# Mutational analysis of a minibinder against an Hsp90 ATPase activator-like domain

The most distinctive feature of the target site was a tryptophan on a strand, a broad aromatic surface among mostly polar and charged neighbours. The target was the Activator of Hsp90 ATPase homologue 1/2-like C-terminal domain-containing protein from Planctomycetota. The binder was a minibinder of 67 residues. Every structure and every binding effect described here was computed, not measured, and any of them could be wrong.

Target sequence: MTTINHTHSLEIKRTFNATSQQIYQAWMDPKIRQQWFAPNHEKMTCTACKIDPKVGGQFDLTMHDDETGEDHIAVGEFIELIDNQKIVFTWSWKNKPNLAKNTHITIQLTPSDGGKKTHMTFTHVGLPDEATRDDHMKGWQGCFKSLELLLDQ

Starting design: QPPPDASDAEKRAYYTKAAKAARRALRKSDKGSAEGKRYLREYREARRELERLNNGRPKIFALFYDD

In silico complex, binder last:
Amino acid sequence: MTTINHTHSLEIKRTFNATSQQIYQAWMDPKIRQQWFAPNHEKMTCTACKIDPKVGGQFDLTMHDDETGEDHIAVGEFIELIDNQKIVFTWSWKNKPNLAKNTHITIQLTPSDGGKKTHMTFTHVGLPDEATRDDHMKGWQGCFKSLELLLDQ
Amino acid sequence: QPPPDASDAEKRAYYTKAAKAARRALRKSDKGSAEGKRYLREYREARRELERLNNGRPKIFALFYDD
């Protein structure tokens, strides 16, 4: 029997034309998070977005696939919060736990260009294999394209 | 269908293409029609084959993007 290694990770670095406060609030305010949080906003709708924005607070997010009718439900808990700088939380797919269960996400925000821009470093660790890591990479890049579109308004 | 001697990589490519084609067809059809239900079934079948090839783990997010 072979034990599958759950230490696969991904990292995405992306610069937004927004302040670190705007990006922090886009993650933490459920009204804002619901506007952008889908891998493909043309084909998916965030139909539920519950966020308790404190250390030990939980979140419960539903992304509805408008084409197939399938729901993808993400749940987790905030581990560390530093206003406008850092967000650490756990990440599980509630209805697909073999895809990700108790993985960890770290978001670090570094202001640049006099605070007009922000470098975001997004790290997702604890994924079960390379194929799953690569699939999540596609999903996160789609989410961050949606965030970029929201912020560039 | 892929040939019986296709590699896992070739099978993954085939079923990824099949899943994406089924999504495109589903997007263009009336939901609930016989044709729409057929495309949804084709999508789900391709998804199951990808899941088998991925140690029982679903492939989801890459399938949202047309290539």

The tryptophan is W93 of the target. In the starting model, the binder's F61 packed against it and against the target's P39, D135, H136 and G139. The neighbouring I60 lay on H72 and K96, and F64 reached P39, M44 and D65. These residues belonged to a C-terminal loop of the binder, where I60, F61 and A62 also made backbone hydrogen bonds to D135. Binder arginines faced an acidic patch: R23 paired with D65 and E67, R27 with E67, and R47 with E70. Further along, R57 formed a salt bridge with D129.

## A62→Y

The mutation A62→Y replaced a small loop residue with a large aromatic one. Predicted binding was weaker, and the starting design remained the best so far. The backbone hydrogen bond to the target's D135 survived, and the new tyrosine packed on K138. The contacts therefore do not explain the loss, although the added bulk may have fitted poorly.

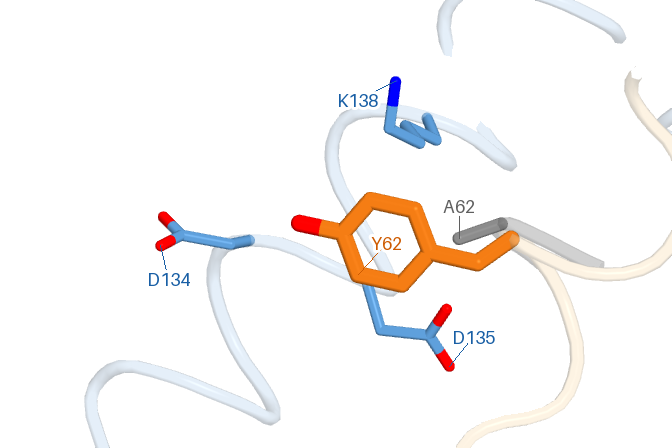
Close-up of A62→Y with the old side chain in gray, the new one in orange and the target's D134, D135 and K138 in blue. Throughout, dashed lines are the polar contacts of just the one model drawn; only those that persist from model to model count as bonds in the text.

## F64→T and Y65→K

This variant changed two adjacent loop residues, F64→T and Y65→K. It was far less likely to bind, by the model, and was not carried forward. F64 had packed on the target's P39, M44 and D65, while Y65 had packed on K138 and hydrogen-bonded to the backbone of P39 and K138. No reliable pose replaced these contacts. Threonine offers less nonpolar surface, and lysine would bring positive charge towards K138; either could have contributed.

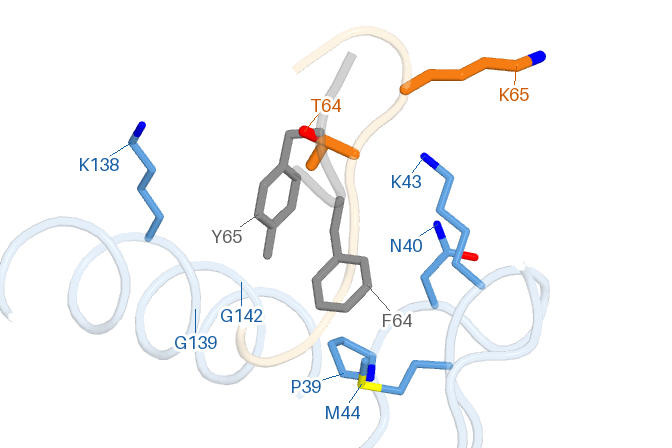
Close-up of F64→T and Y65→K, with the target's P39, N40, K43, M44, K138, G139 and G142.

## L26→W and F61→L

Here L26→W on the first helix was combined with F61→L in the loop. The pair was predicted to destabilize the complex severely, so the starting design was kept. L26 had made only marginal contact with the target's E67 and T68, whereas F61 had covered W93 and its neighbours. Losing the aromatic ring opposite W93 is a plausible cause, but the paired mutation prevents a firm assignment.

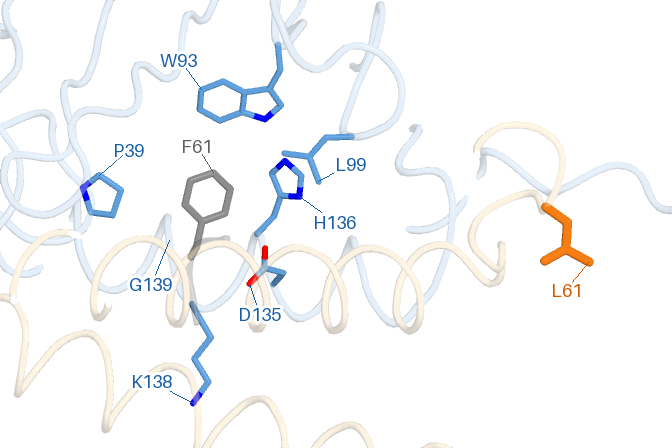
Close-up of F61→L, laid onto the earlier design's pose, with the target's P39, W93, L99, D135, H136, K138 and G139.

## F64→L

The single mutation F64→L exchanged an aromatic side chain for a smaller aliphatic one. The modelled interface improved, and this variant became the best design so far. L64 still packed on the target's P39 and M44, gained N40 and gave up D65, while its backbone hydrogen bonds to N40 and K43 persisted. Leucine probably suited this spot because it stayed nonpolar with less bulk. Elsewhere, Y65 no longer packed on K138.

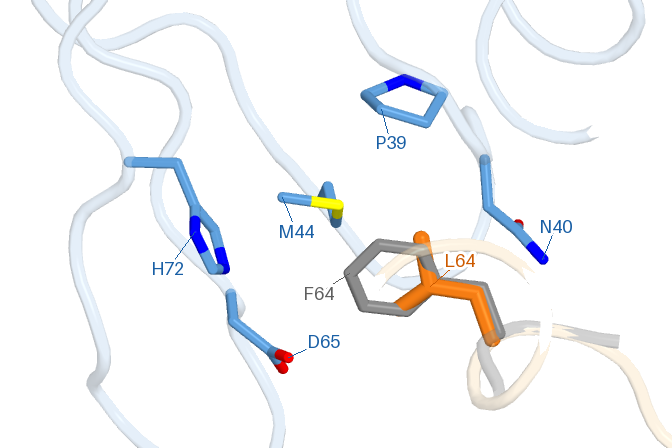
Close-up of F64→L, with the target's P39, N40, M44, D65 and H72.

## I60→N and F61→L

With L64 in place, I60→N and F61→L were introduced together. Predicted binding was far weaker, and the L64 design stood. I60 had packed on the target's H72, K96 and L99, beside F61 on W93. The variant gave no dependable pose to compare. Asparagine is polar and leucine lacks an aromatic ring, so both mutations may have weakened the loop's nonpolar contact.

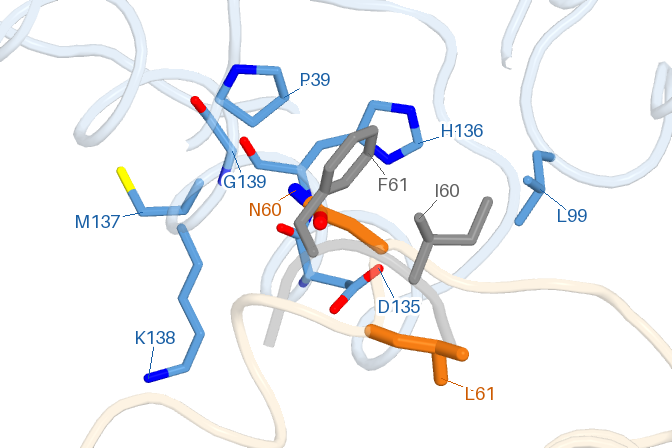
Close-up of I60→N and F61→L, laid onto the earlier design's pose, with the target's P39, L99, D135, H136, M137, K138 and G139.

## R48→E and E51→K

The mutations R48→E and E51→K reversed two charges on the second helix. The variant was predicted to stabilize the complex and was carried forward as the best design so far. Neither position touched the target steadily before or after the change. The binder's N54 gained a hydrogen bond to T132, but the contacts do not show why the charge reversals would help.

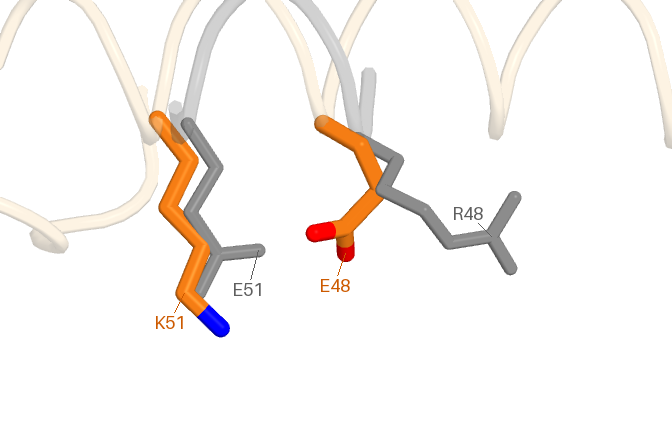
Close-up of R48→E and E51→K, where no target residue is close enough to be drawn.

## Y65→H and D67→M

This variant combined Y65→H with D67→M near the C-terminus. By the model, it was much less likely to bind, and the best design so far did not change. Y65 had hydrogen-bonded to the backbone of the target's P39 and packed on N40 and K138; D67 had no steady contact. The new arrangement could not be modelled with confidence. Histidine's smaller ring may not have replaced tyrosine, though D67→M cannot be excluded.

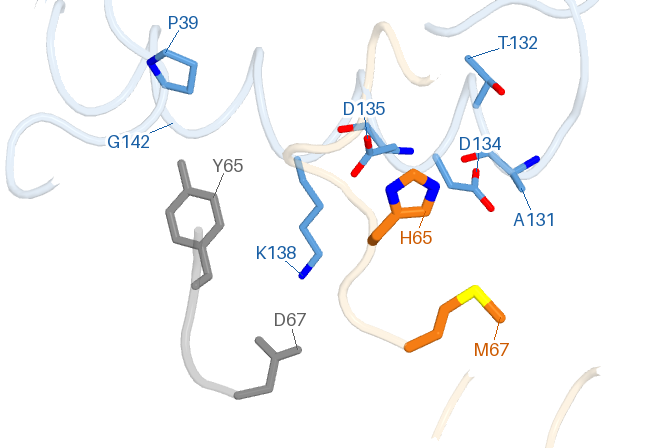
Close-up of Y65→H and D67→M, laid onto the earlier design's pose, with the target's P39, A131, T132, D134, D135, K138 and G142.

## R23→E and N54→W

R23→E reversed a charge on the first helix, while N54→W placed a large aromatic residue in a loop. The modelled interface deteriorated greatly, and the variant was set aside. R23 had formed salt bridges with the target's D65 and E67, and N54 had hydrogen-bonded to T132. Glutamate would be expected to repel those acidic residues, but the separate effect of N54→W is unknown.

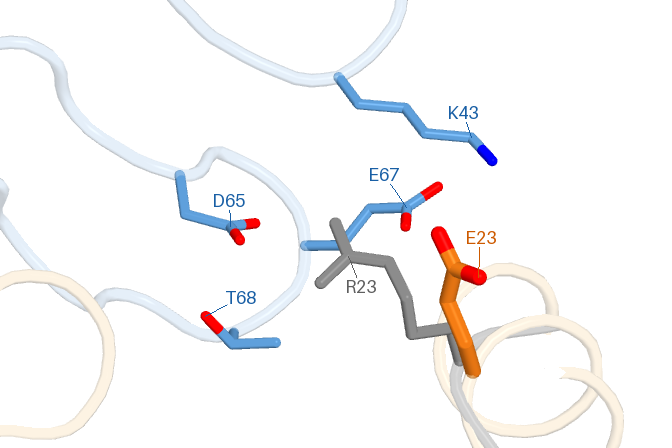
Close-up of R23→E, laid onto the earlier design's pose, with the target's K43, D65, E67 and T68.

## K31→L and N54→Y

In this variant, K31→L removed a positive charge and N54→Y enlarged a polar loop residue. Much weaker binding was predicted, leaving the best design so far in place. K31 had packed on the target's E67, and N54 had hydrogen-bonded to T132; neither replacement gave a trustworthy set of contacts. Leucine cannot offer E67 an opposite charge, which may have mattered, but the pair was not separated.

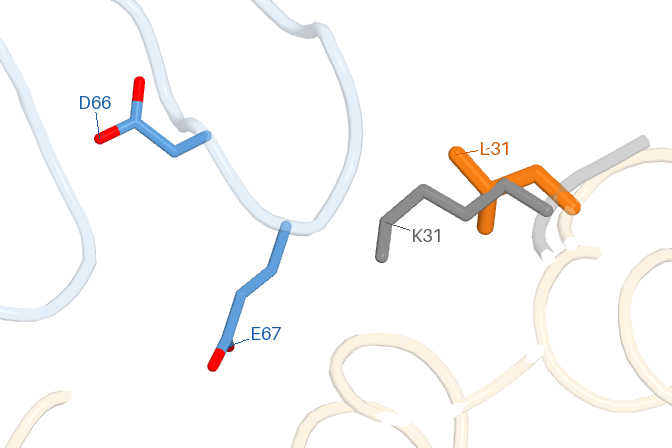
Close-up of K31→L, laid onto the earlier design's pose, with the target's D66 and E67.

## K59→I

The mutation K59→I put a nonpolar side chain in place of a charged one in the loop. Predicted binding was stronger, and I59 was carried forward. K59 had made only slight contact with the target's D135, whereas I59 packed on both A131 and D135. The nonpolar match with A131 probably helped. The binder's K31 also gained a hydrogen bond to the backbone of the target's D66, while N54 lost its bond to T132.

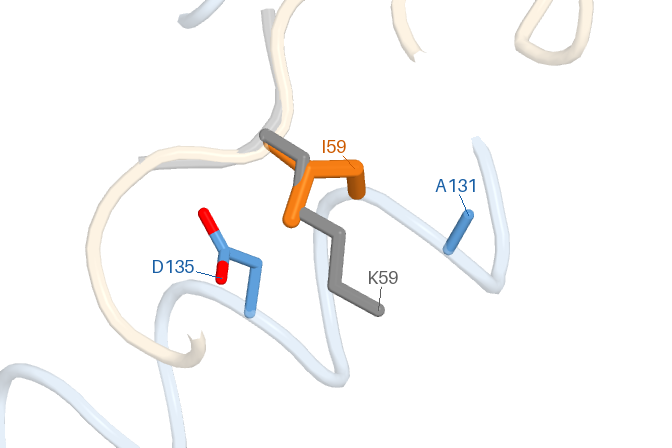
Close-up of K59→I, with the target's A131 and D135.

## K31→F and F61→Y

K31→F and F61→Y were next tested together. The combination was predicted to destabilize the complex strongly and was not retained. K31 had contacted the target's E67 and the backbone of D66, and F61 had packed around W93. Tyrosine keeps the aromatic ring, so loss of aromaticity cannot account for this result. Its added hydroxyl or the missing lysine charge might, but the model gave no firm pose to distinguish them.

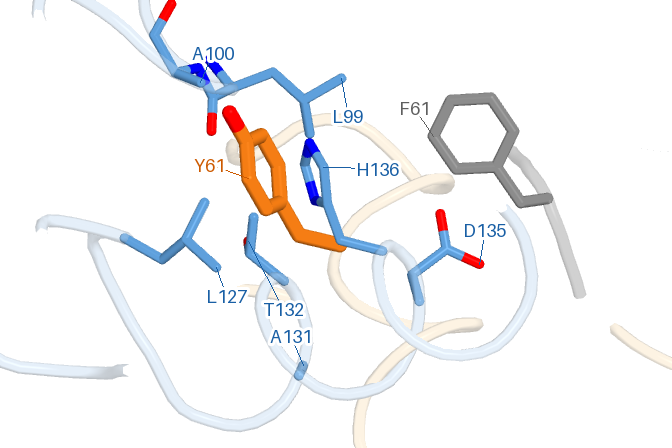
Close-up of F61→Y, laid onto the earlier design's pose, with the target's L99, A100, L127, A131, T132, D135 and H136.

## R47→A and A62→L

This variant paired R47→A on the second helix with A62→L in the loop. Predicted binding was essentially unchanged, so the best design so far was retained. A47 lost the salt bridge to the target's E70, while L62 kept its backbone hydrogen bond to D135 and packed on D135 and K138. The added nonpolar contact may have offset the lost charge pair, although neither effect was isolated.

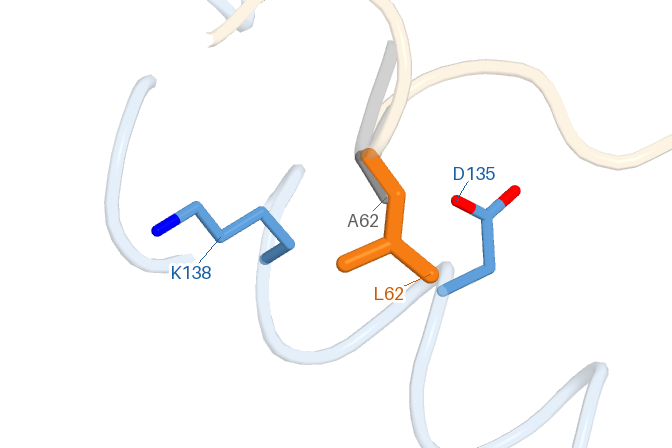
Close-up of A62→L, with the target's D135 and K138.

## R23→N and I60→Y

R23→N removed a positive charge, and I60→Y introduced a larger aromatic side chain. The variant was far less likely to bind, by the model, and was dropped. R23 had paired with the target's D65 and E67, while I60 had packed on H72 and K96. Asparagine cannot form those salt bridges, a likely contributor, but the effect of tyrosine at position 60 remains unresolved.

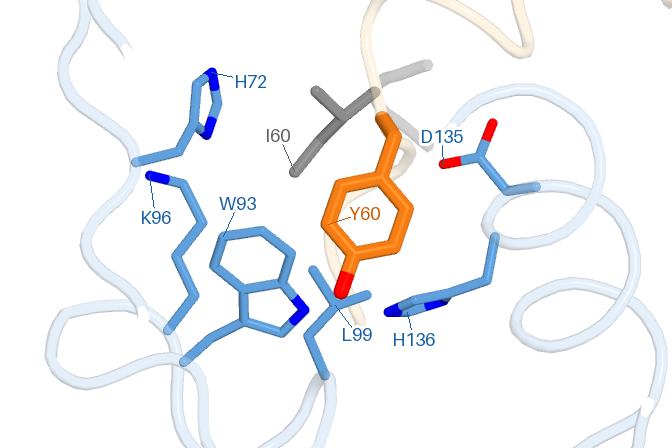
Close-up of I60→Y, laid onto the earlier design's pose, with the target's H72, W93, K96, L99, D135 and H136.

## R27→Y and R47→E

Both mutations here, R27→Y and R47→E, removed positive charge from the helices. The modelled interface deteriorated, and the previous best was kept. R27 had formed a salt bridge with the target's E67, which Y27 only grazed. R47 had paired with E70, whereas E47 placed a like charge beside it. Poorer charge matching with the acidic patch fits the loss.

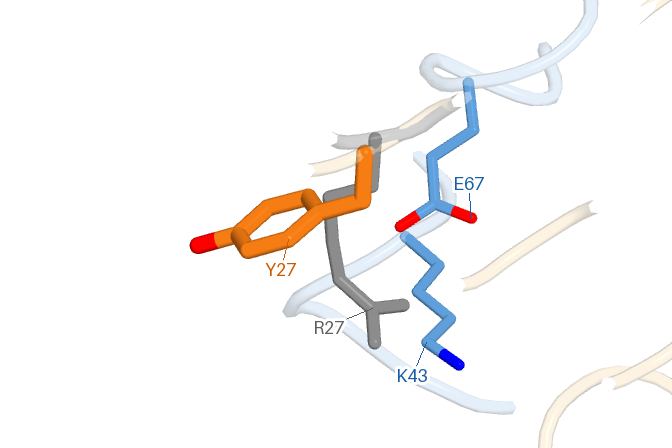
Close-up of R27→Y, with the target's K43 and E67.

## R47→K and I59→V

R47→K preserved a positive charge, while I59→V shortened a nonpolar side chain. Weaker binding was predicted, and neither mutation was carried forward. K47 kept the salt bridge to the target's E70, but V59 lost its packing on A131 and only brushed D135. Valine's smaller size may therefore explain the decline, though the mutations were not tested apart.

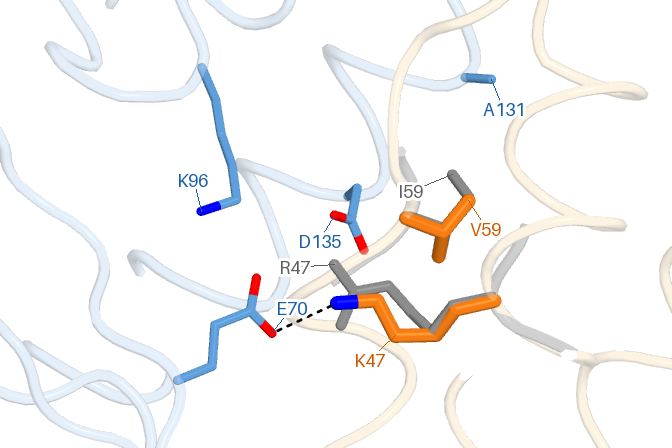
Close-up of R47→K and I59→V, with the target's E70, K96, A131 and D135.

## R57→S and I60→L

R57→S removed a charged loop side chain, and I60→L substituted one aliphatic residue for another. The complex was predicted to be strongly destabilized, and the best design so far remained unchanged. R57 had formed a salt bridge with the target's D129, packed on N98 and P128, and hydrogen-bonded to the backbone of N98. Serine cannot supply that charge, which may explain much of the loss, but a contribution from I60→L is possible.

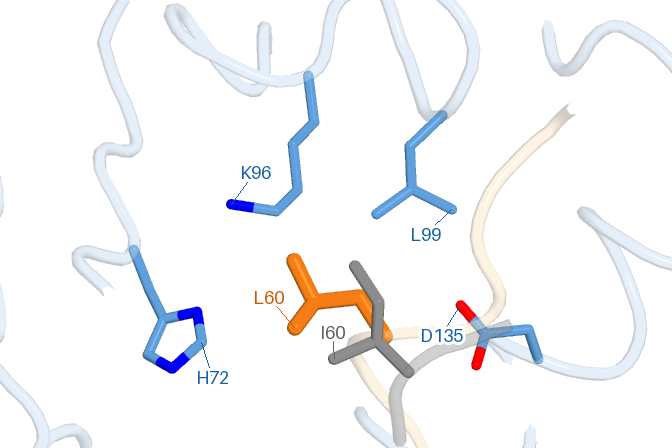
Close-up of I60→L, with the target's H72, K96, L99 and D135.

## Y43→L

The single mutation Y43→L removed an aromatic side chain from the second helix. Predicted binding was far weaker, and Y43 was retained. Y43 had packed on the target's T68, and no confident replacement contact was modelled. Leucine lacks both the ring and the hydroxyl, but one contact with T68 hardly accounts for so large an effect.

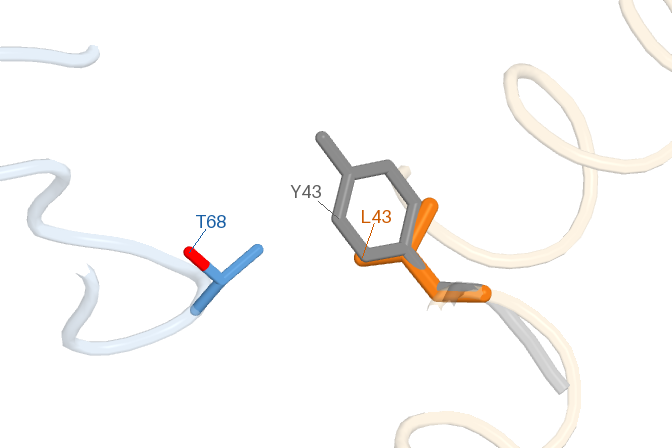
Close-up of Y43→L, laid onto the earlier design's pose, with the target's T68.

## The final design and what the target favors

The overall best was the variant that gained K59→I, which also carried F64→L, R48→E and E51→K. Its predicted binding was far stronger than that of the starting design.

Final design: QPPPDASDAEKRAYYTKAAKAARRALRKSDKGSAEGKRYLREYREAREELKRLNNGRPIIFALLYDD

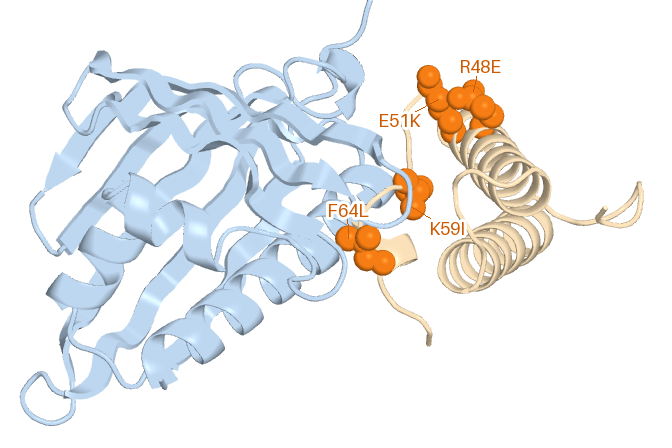
The whole final complex, with the target in pale blue, the binder in pale orange and the side chains that differ from the start as orange spheres.

The predictions favored a C-terminal loop with a mostly nonpolar face. Phenylalanine at 61 sat against the target's W93; leucine and tyrosine there appeared only in losing pairs, so its importance is likely but not isolated. The same caution applies to isoleucine at 60, beside H72 and K96. Leucine was favored over phenylalanine at 64, near P39 and M44, and isoleucine over lysine at 59, near A131. At 62, alanine was favored over tyrosine, while leucine was tolerated alongside R47→A. Tyrosine at 65 appeared useful near P39 and N40, again only from paired mutations.

On the helices and connecting loops, the target's acidic residues favored positive binder side chains: R23 and R27 near E67, K31 beside E67, and R57 opposite D129. The supporting variants all contained second mutations. R47 matched E70 but seemed less critical, since its removal was tolerated in one pair. Y43 had the clearest support, because its replacement with leucine was tested alone.

The predictions therefore advise against placing acidic side chains beside D65, E67 or E70, polar ones in the nonpolar loop contacts, or a bulky tyrosine at 62. They also support the charge reversals at 48 and 51 as a pair, for reasons the contacts do not reveal.